Researcher: The target is a putative DUF2513 protein from Rhodobacterales, possibly just one domain of it. Its sequence is: MAEMAMWGIDMRRDDELIRKYMFEMEDAPEWVVWFMPDEGDEEGEAKYYHLRLLADEGFLQETGPNGCNFRITNAGHDFIGMMRDEGLWKQMKIRASTVVPRYGLRLLFEVGNAIVRNRLAELGVPLD

The starting design is a 74-residue minibinder: NDDDDENGPPTPRQERIVLDFLKENHPEVWKSLDKLDAAQADFMKRNPGLSPKKMAKYMKLFVKTYHEMQRLHQ

Structure prediction before any mutation:
Amino acid sequence: MAEMAMWGIDMRRDDELIRKYMFEMEDAPEWVVWFMPDEGDEEGEAKYYHLRLLADEGFLQETGPNGCNFRITNAGHDFIGMMRDEGLWKQMKIRASTVVPRYGLRLLFEVGNAIVRNRLAELGVPLD
Amino acid sequence: NDDDDENGPPTPRQERIVLDFLKENHPEVWKSLDKLDAAQADFMKRNPGLSPKKMAKYMKLFVKTYHEMQRLHQ
């Protein structure tokens, strides 16, 4: 399984870049960040691609007449919280890859939620 | 330098242009993200001849000025 996911999807979407860009967004001094890649800037185009994927899933909000205004949503802050826990982040990736060979951001987030819910249940916290 | 105008940092004139535009046409821009979107769109519509790089520089200035205006109204 992991070989197929790493072979096809990792050439375009990179989980560590998702993590990096979300941290950059949270660490930014202002809550709306403007970003547009320069023409021919492969790194900038990759960054914009990843920001758009995050926006597609509701972890960022992109606004502006031609896009490029980004802010973190509430779900995005939840996702960042999971990403900052190195152990949790690793578990999320491992478990997601065993469930679906080519997992997406939504599954990754849902796996994180499931792990957190299990931890709460083990601690005796009521789950409604 | 004409060759570097588009690649250089925003000039005091460009900053004045954005500030004056907002004060005259979008004085309440600081109140919401929707108003920032509308102001950016309005500027693009009124300035269709700007190169993509110049327009991008102005769009970035709108976001910067939006935050500055929010700080002034706190």
């Amino acid at each position: 399984m992991a070989e197929m996911a790493m072979w096809g999807i990792d050439m375009r979407r990179d989980d560590e870049l998702i993590r990096k860009y979300m941290f950059e967004m949270e660490d930014a001094p202002e809550w709306v960040v403007w970003f547009m890649p320069d023409e021919g800037d492969e790194e900038g185009e990759a960054k914009y691609y990843h920001l758009r994927l995050l926006a597609d899933e509701g972890f960022l909000q992109e606004t502006g007449p031609n896009g490029c205004n980004f802010r973190i949503t509430n779900a995005g802050h939840d996702f960042i919280g999971m990403m900052r826990d190195e152990g949790l982040w690793k578990q999320m990736k491992i478990r997601a890859s065993t469930v679906v060979p080519r997992y997406g951001l939504r599954l990754l987030f849902e796996v994180g939620n499931a792990i957190v819910r299990n931890r709460l249940a083990e601690l005796g916290v009521p789950l409604d | 330098n004409d060759d570097d105008d588009e690649n250089g940092p925003p000039t005091p004139r460009q900053e004045r242009i954005v500030l004056d535009f907002l004060k005259e046409n979008h004085p309440e821009v600081w109140k919401s993200l929707d108003k920032l979107d509308a102001a950016q769109a309005d500027f693009m519509k009124r300035n269709p001849g700007l190169s993509p790089k110049k327009m991008a520089k102005y769009m970035k200035l709108f976001v910067k000025t939006y935050h500055e205006m929010q700080r002034l109204h706190q």

Where does it sit?

Modeller: Its second and third helices cover two stretches of the target, mostly loop: one around Trp31, Val32 and Trp34, the other from Thr63 to Asn69. Every structure and binding outcome here is a computed prediction, not a measurement.

Researcher: The opening round changes binder alanine 56 to asparagine and lysine 60 to alanine. Both rest against target Trp34. Would this variant outcompete the starting design?

Modeller: Yes, plausibly it would, and it becomes the template, the design that further replacements build on. Asn56 hydrogen-bonds to target Trp34, Asp38 and the Met36 backbone, while Ala60 still touches Trp34. The new bonds may help, though neither replacement is tested alone.

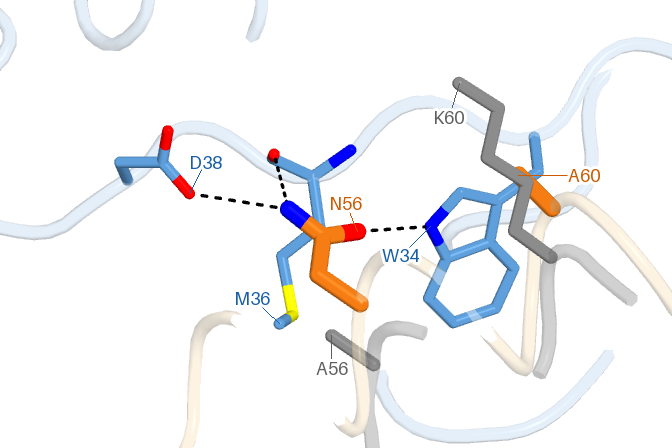
Alanine 56 to asparagine and lysine 60 to alanine near target Trp34, Met36 and Asp38, with old side chains gray, new ones orange and target residues blue. The close-ups each come from a single predicted structure, whose polar contacts are dashed; the text follows the consensus of the predictions, so the two can differ.

Researcher: Binder Tyr66 lies against target Trp31. Gain, loss or no change from tyrosine 66 to isoleucine?

Modeller: A predicted loss, so the template stays. Ile66 still reaches Trp31, but binder Asn56 loses its bond to target Asp38. A flat ring probably suits the tryptophan better than a branched chain.

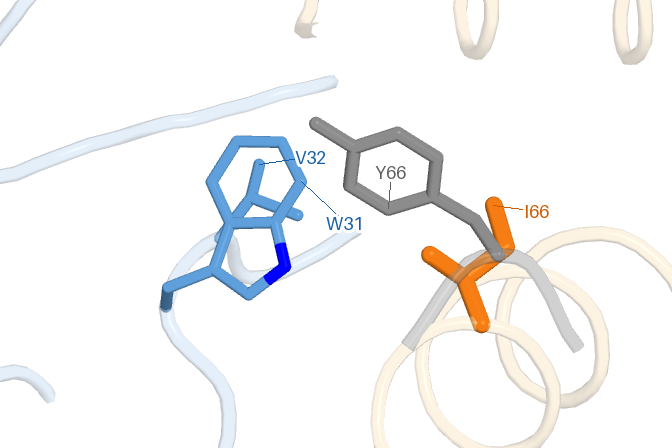
Tyrosine 66 to isoleucine, with target Trp31 and Val32.

Researcher: Binder Met59 contacts target Trp34. Would methionine 59 to tryptophan disrupt binding?

Modeller: Yes, predicted binding is severely disrupted, with no reliable placement of the binder. A rigid double ring may not fit where flexible methionine does.

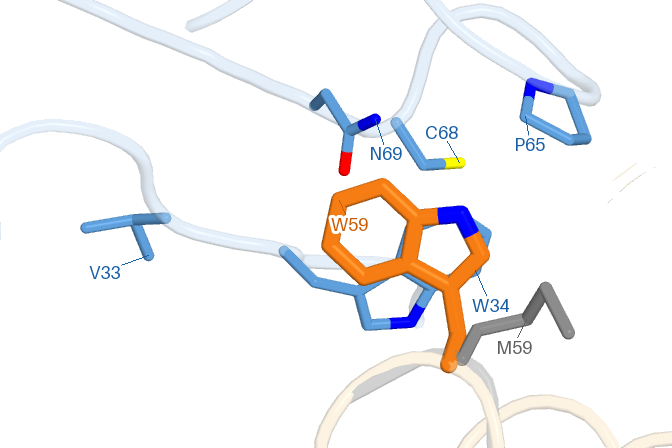
Methionine 59 to tryptophan, overlaid on the earlier pose, with target Trp34, Pro65 and Asn69.

Researcher: Binder Gln40 touches target Trp34 and Pro65 and hydrogen-bonds to Asn69. Is glutamine 40 to asparagine an improvement?

Modeller: No, a large predicted regression, and the docking is uncertain. The same amide on a chain one carbon shorter may fall short of Asn69.

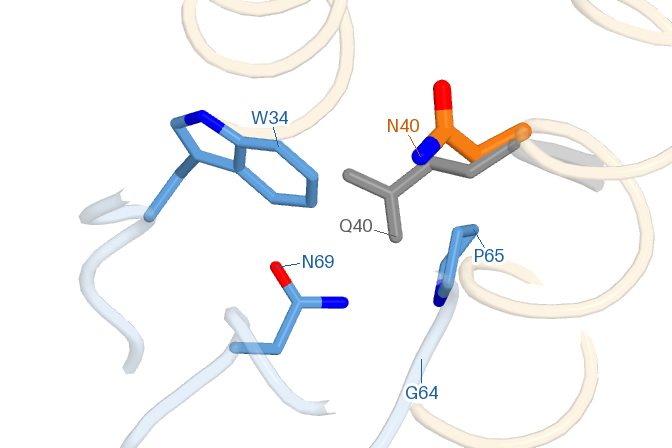
Glutamine 40 to asparagine, overlaid on the earlier pose, with target Trp34, Pro65 and Asn69.

Researcher: Binder Met44 meets target Pro65, and binder Val63 meets target Val32 and Trp34. True or false: with methionine 44 to lysine and valine 63 to serine, the binder no longer binds as well as the template.

Modeller: True, it is expected to bind far less well, with no dependable pose. Both replacements put polar groups at nonpolar contacts, so either could be responsible.

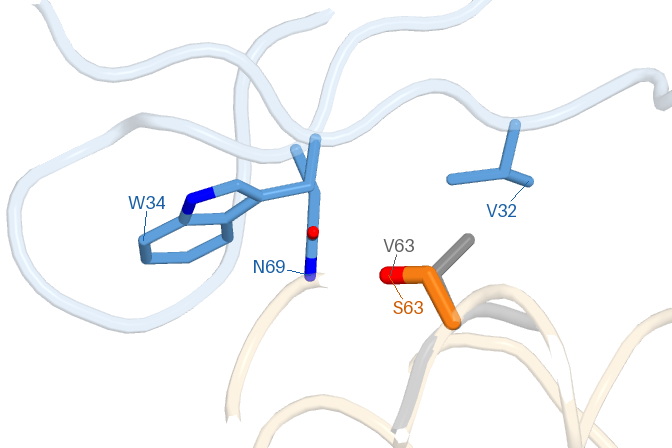
Valine 63 to serine, overlaid on the earlier pose, with target Val32 and Trp34.

Researcher: Binder Leu36 only grazes target Asn69. Would leucine 36 to tyrosine outcompete the template?

Modeller: No, plausibly it would lose by a wide margin. No convincing complex emerges, and leucine's slight target contact does not explain why.

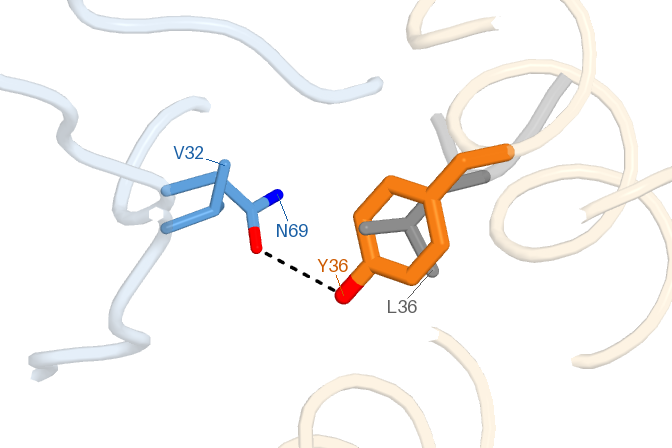
Leucine 36 to tyrosine, with target Val32 and Asn69.

Researcher: Consider valine 63 to tyrosine with histidine 67 to tyrosine. The valine touches target Val32 and Trp34; the histidine lies along Glu30, Trp31 and Val32, bonding to the backbone of the latter two. Gain, loss or no change?

Modeller: A heavy predicted loss, with the binder's position unresolved. Two larger rings may crowd the loop or forfeit histidine's hydrogen bonds.

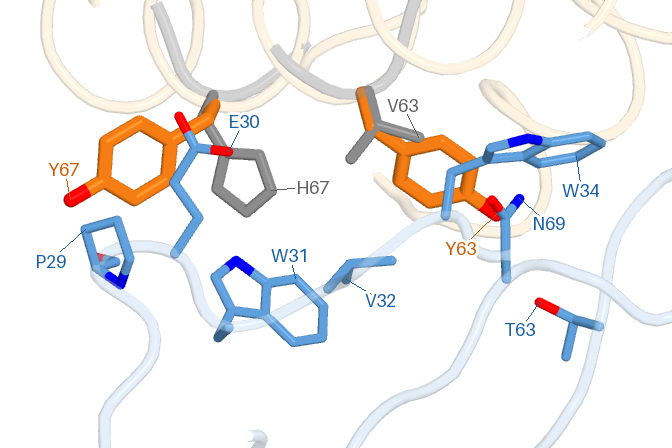
Valine 63 and histidine 67 to tyrosine, overlaid on the earlier pose, with target Glu30, Trp31, Val32 and Trp34.

Researcher: Binder Leu33 sits against target Val32. Would leucine 33 to glutamine disrupt binding?

Modeller: Yes, badly, in the prediction. Gln33 keeps that contact and adds hydrogen bonds to target Thr63 and Arg71, but binder Lys53 and Asn56 lose hold of target Asp38. The new bonds probably cannot repay burying an amide beside valine.

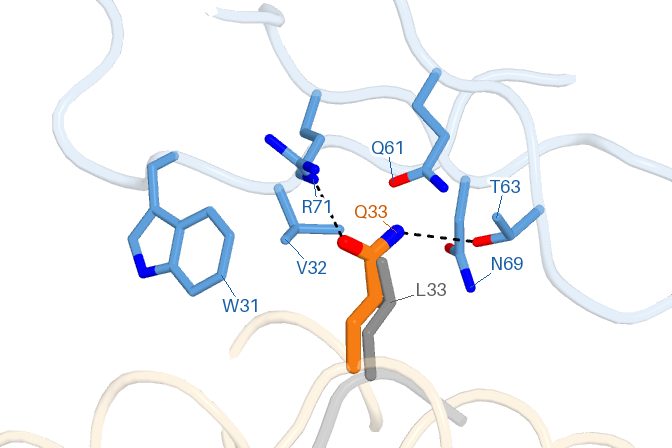
Leucine 33 to glutamine, with target Val32, Thr63 and Arg71.

Researcher: Back to binder Leu36, which just brushes target Asn69. Is leucine 36 to arginine an improvement?

Modeller: No, a steep computed regression, without a trustworthy pose. Since tyrosine also fares badly, leucine may be supporting the binder's own helix packing.

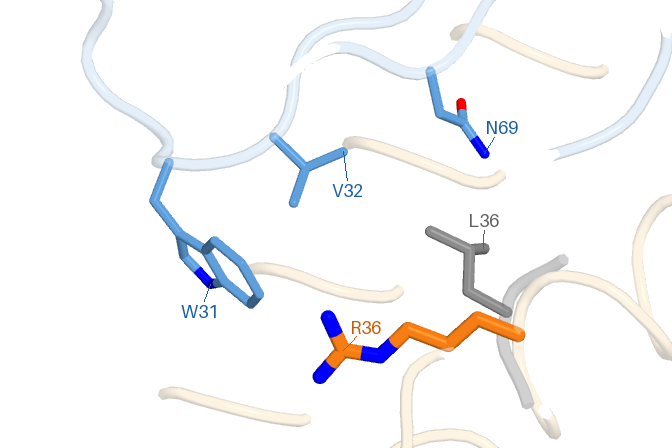
Leucine 36 to arginine, overlaid on the earlier pose, with target Val32 and Asn69.

Researcher: Take methionine 44 to tryptophan and asparagine 56 to tyrosine. The methionine touches target Pro65; the asparagine bonds to Trp34, Met36 and Asp38. True or false: this binds less well than the template.

Modeller: True, far less well by prediction, and no clear arrangement appears. Tyrosine probably cannot reproduce asparagine's compact bonding, though tryptophan's bulk may share the blame.

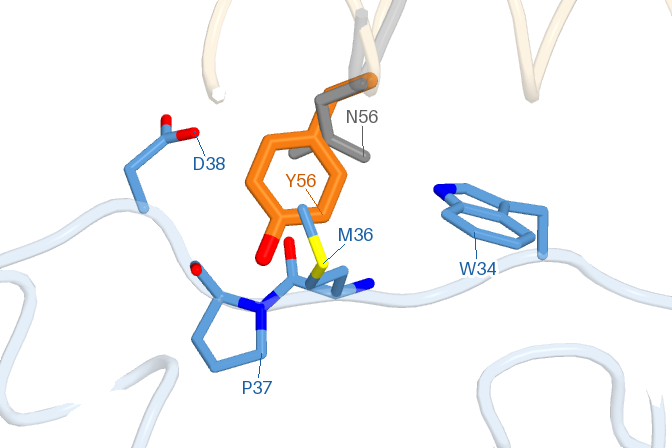
Asparagine 56 to tyrosine, overlaid on the earlier pose, with target Trp34, Met36 and Asp38.

Researcher: Binder Leu36 skims target Asn69, and binder Ala60 touches target Trp34. Would leucine 36 to valine with alanine 60 to leucine outcompete the template?

Modeller: No, plausibly it would lose heavily. Val36 makes no lasting target contact. Leu60 meets Trp34, but binder Gln40 loses contact with that ring and Asn56 its bond to it. Crowding at 60 or poorer packing at 36 could explain this.

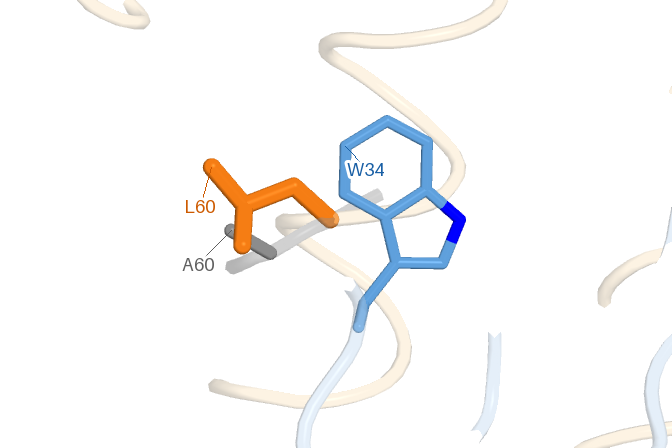
Alanine 60 to leucine, with target Trp34.

Researcher: Binder Ala41 hardly reaches target Pro65. Gain, loss or no change from alanine 41 to arginine?

Modeller: A predicted gain, and this becomes the template. Arg41 lies against Pro65 and hydrogen-bonds to the target's Gly64 backbone. Its reach seems to outweigh binder Asp37 losing its bonds to target Thr63 and Asn69.

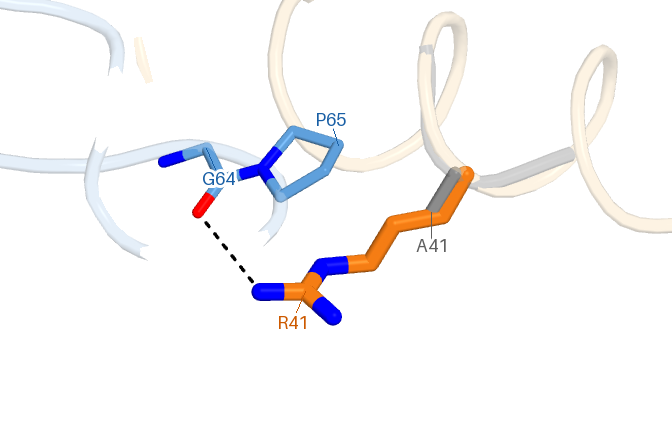
Alanine 41 to arginine, with target Gly64 and Pro65.

Researcher: Binder Asn56 bonds to target Trp34, Met36 and Asp38, and binder Gln70 to target Trp31. Would asparagine 56 to tyrosine with glutamine 70 to tryptophan disrupt binding?

Modeller: Yes, modelled binding is severely disrupted, leaving no credible pose. Both hydrogen-bonding amides give way to bulky rings. Tyr56 is again suspect, but is never tested alone.

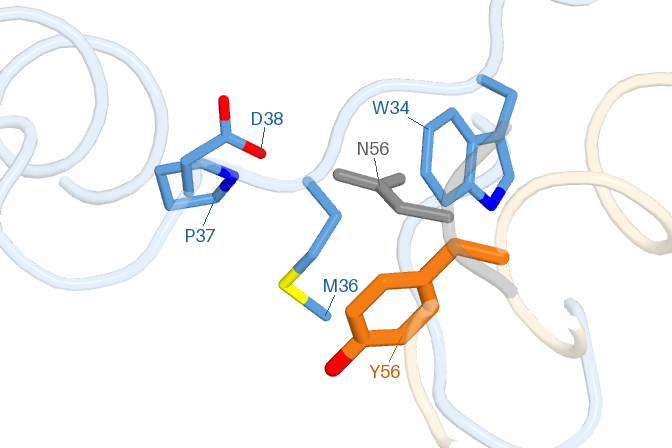
Asparagine 56 to tyrosine, with target Trp34, Met36 and Asp38.

Researcher: Binder Leu33 now touches target Trp31, Val32 and Arg71, while binder Arg41 holds target Gly64 and Pro65. Is leucine 33 to tyrosine with arginine 41 to glutamate an improvement?

Modeller: No, a predicted regression. Tyr33 keeps the same partners and binder Asp37 regains its bonds, but Glu41 retains only Pro65. Glutamate cannot donate a hydrogen bond to the Gly64 backbone, which may be the cost.

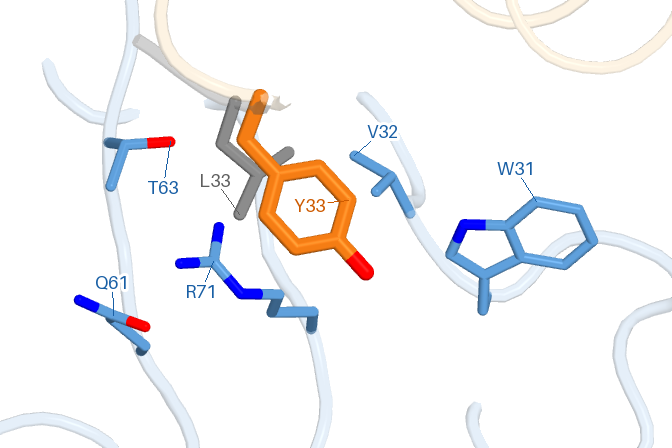
Leucine 33 to tyrosine, with target Trp31, Val32 and Arg71.

Researcher: Now arginine 41 to alanine and histidine 67 to phenylalanine. The arginine bonds to the target backbone at Gly64, the histidine at Trp31 and Val32. True or false: this binds less well than the template.

Modeller: True, it is expected to bind much less well. Ala41 scarcely meets target Pro65, and Phe67 lies along the loop without bonding. Binder Tyr66 and Gln70 also lose target Trp31. Neither new side chain can hydrogen-bond, which probably loosens both ends of the site.

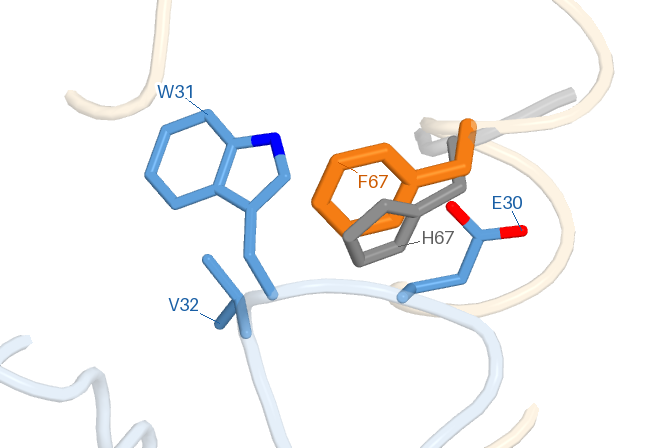
Histidine 67 to phenylalanine, with target Glu30, Trp31 and Val32.

Researcher: Binder Val63 rests on target Val32 and Trp34, and binder Lys64 grazes target Glu30. Would valine 63 to alanine with lysine 64 to arginine outcompete the template?

Modeller: No, plausibly it would lose. Arg64 settles against Glu30, but Ala63 only skims valine's partners, probably leaving a nonpolar gap.

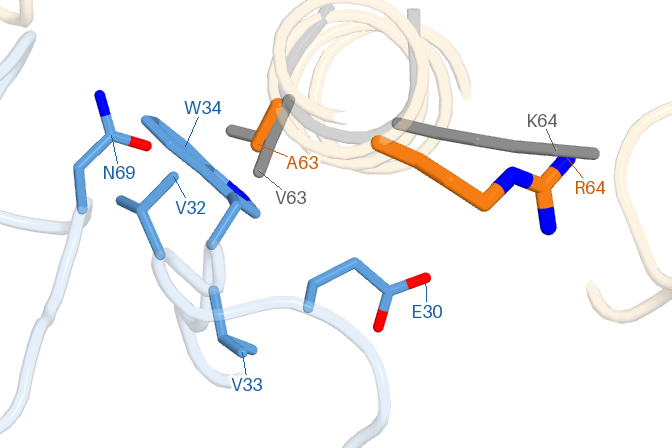
Valine 63 to alanine and lysine 64 to arginine, with target Glu30, Val32 and Trp34.

Researcher: Binder Met59 leans on target Trp34, and binder Arg71 hardly touches target Glu30. Gain, loss or no change from methionine 59 to lysine with arginine 71 to valine?

Modeller: A large predicted loss, with no settled pose. Burying a charge beside Trp34 is a likely cause, though the valine may contribute.

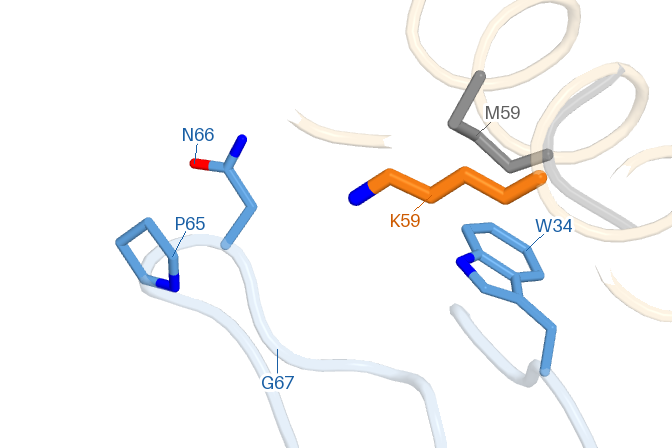
Methionine 59 to lysine, overlaid on the earlier pose, with target Trp34 and Pro65.

Researcher: Binder Asp37 touches target Gly64 and bonds to its backbone. Would aspartate 37 to glutamate disrupt binding?

Modeller: No, it enhances predicted binding and becomes the template. Glu37 keeps that bond and adds others to target Thr63 and Asn69, although binder Gln40 and His67 shed some contacts. The extra carbon probably lets it reach all three partners alongside Arg41.

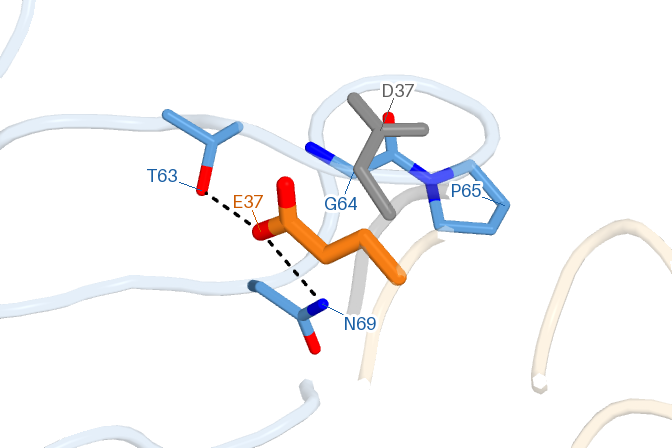
Aspartate 37 to glutamate, with target Thr63, Gly64 and Asn69.

Researcher: Which design is best overall?

Modeller: That one, carrying Glu37, Arg41, Asn56 and Ala60. It has a confidently modelled interface and is predicted to bind far better than the start: NDDDDENGPPTPRQERIVLDFLKENHPEVWKSLDKLEAAQRDFMKRNPGLSPKKMNKYMALFVKTYHEMQRLHQ

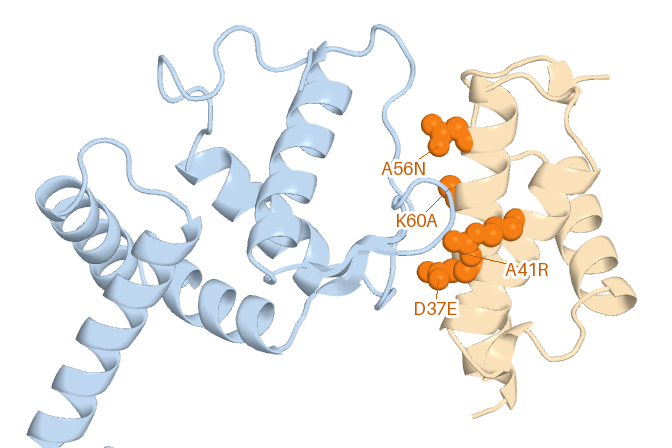
The final complex, with the target pale blue, the binder pale orange and side chains that differ from the start as orange spheres.

Researcher: What does this target want from a binder?

Modeller: The predictions favor long polar side chains around target Thr63 to Asn69: binder Glu37, Gln40 and Arg41, with Met44 against target Pro65. Around target Val32 and Trp34 they favor modest nonpolar ones: binder Leu33, Met59, Ala60 and Val63. Binder Asn56 bonds along target Trp34 to Asp38, while binder Tyr66 offers target Trp31 a ring, and His67 and Gln70 offer it hydrogen bonds. Several of these preferences rest on paired replacements and are less certain.

The predictions argue against shortening binder Gln40, adding bulky rings at 56, 59 or 63, putting polar groups on the nonpolar contacts, and replacing Leu36, however little of the target it touches.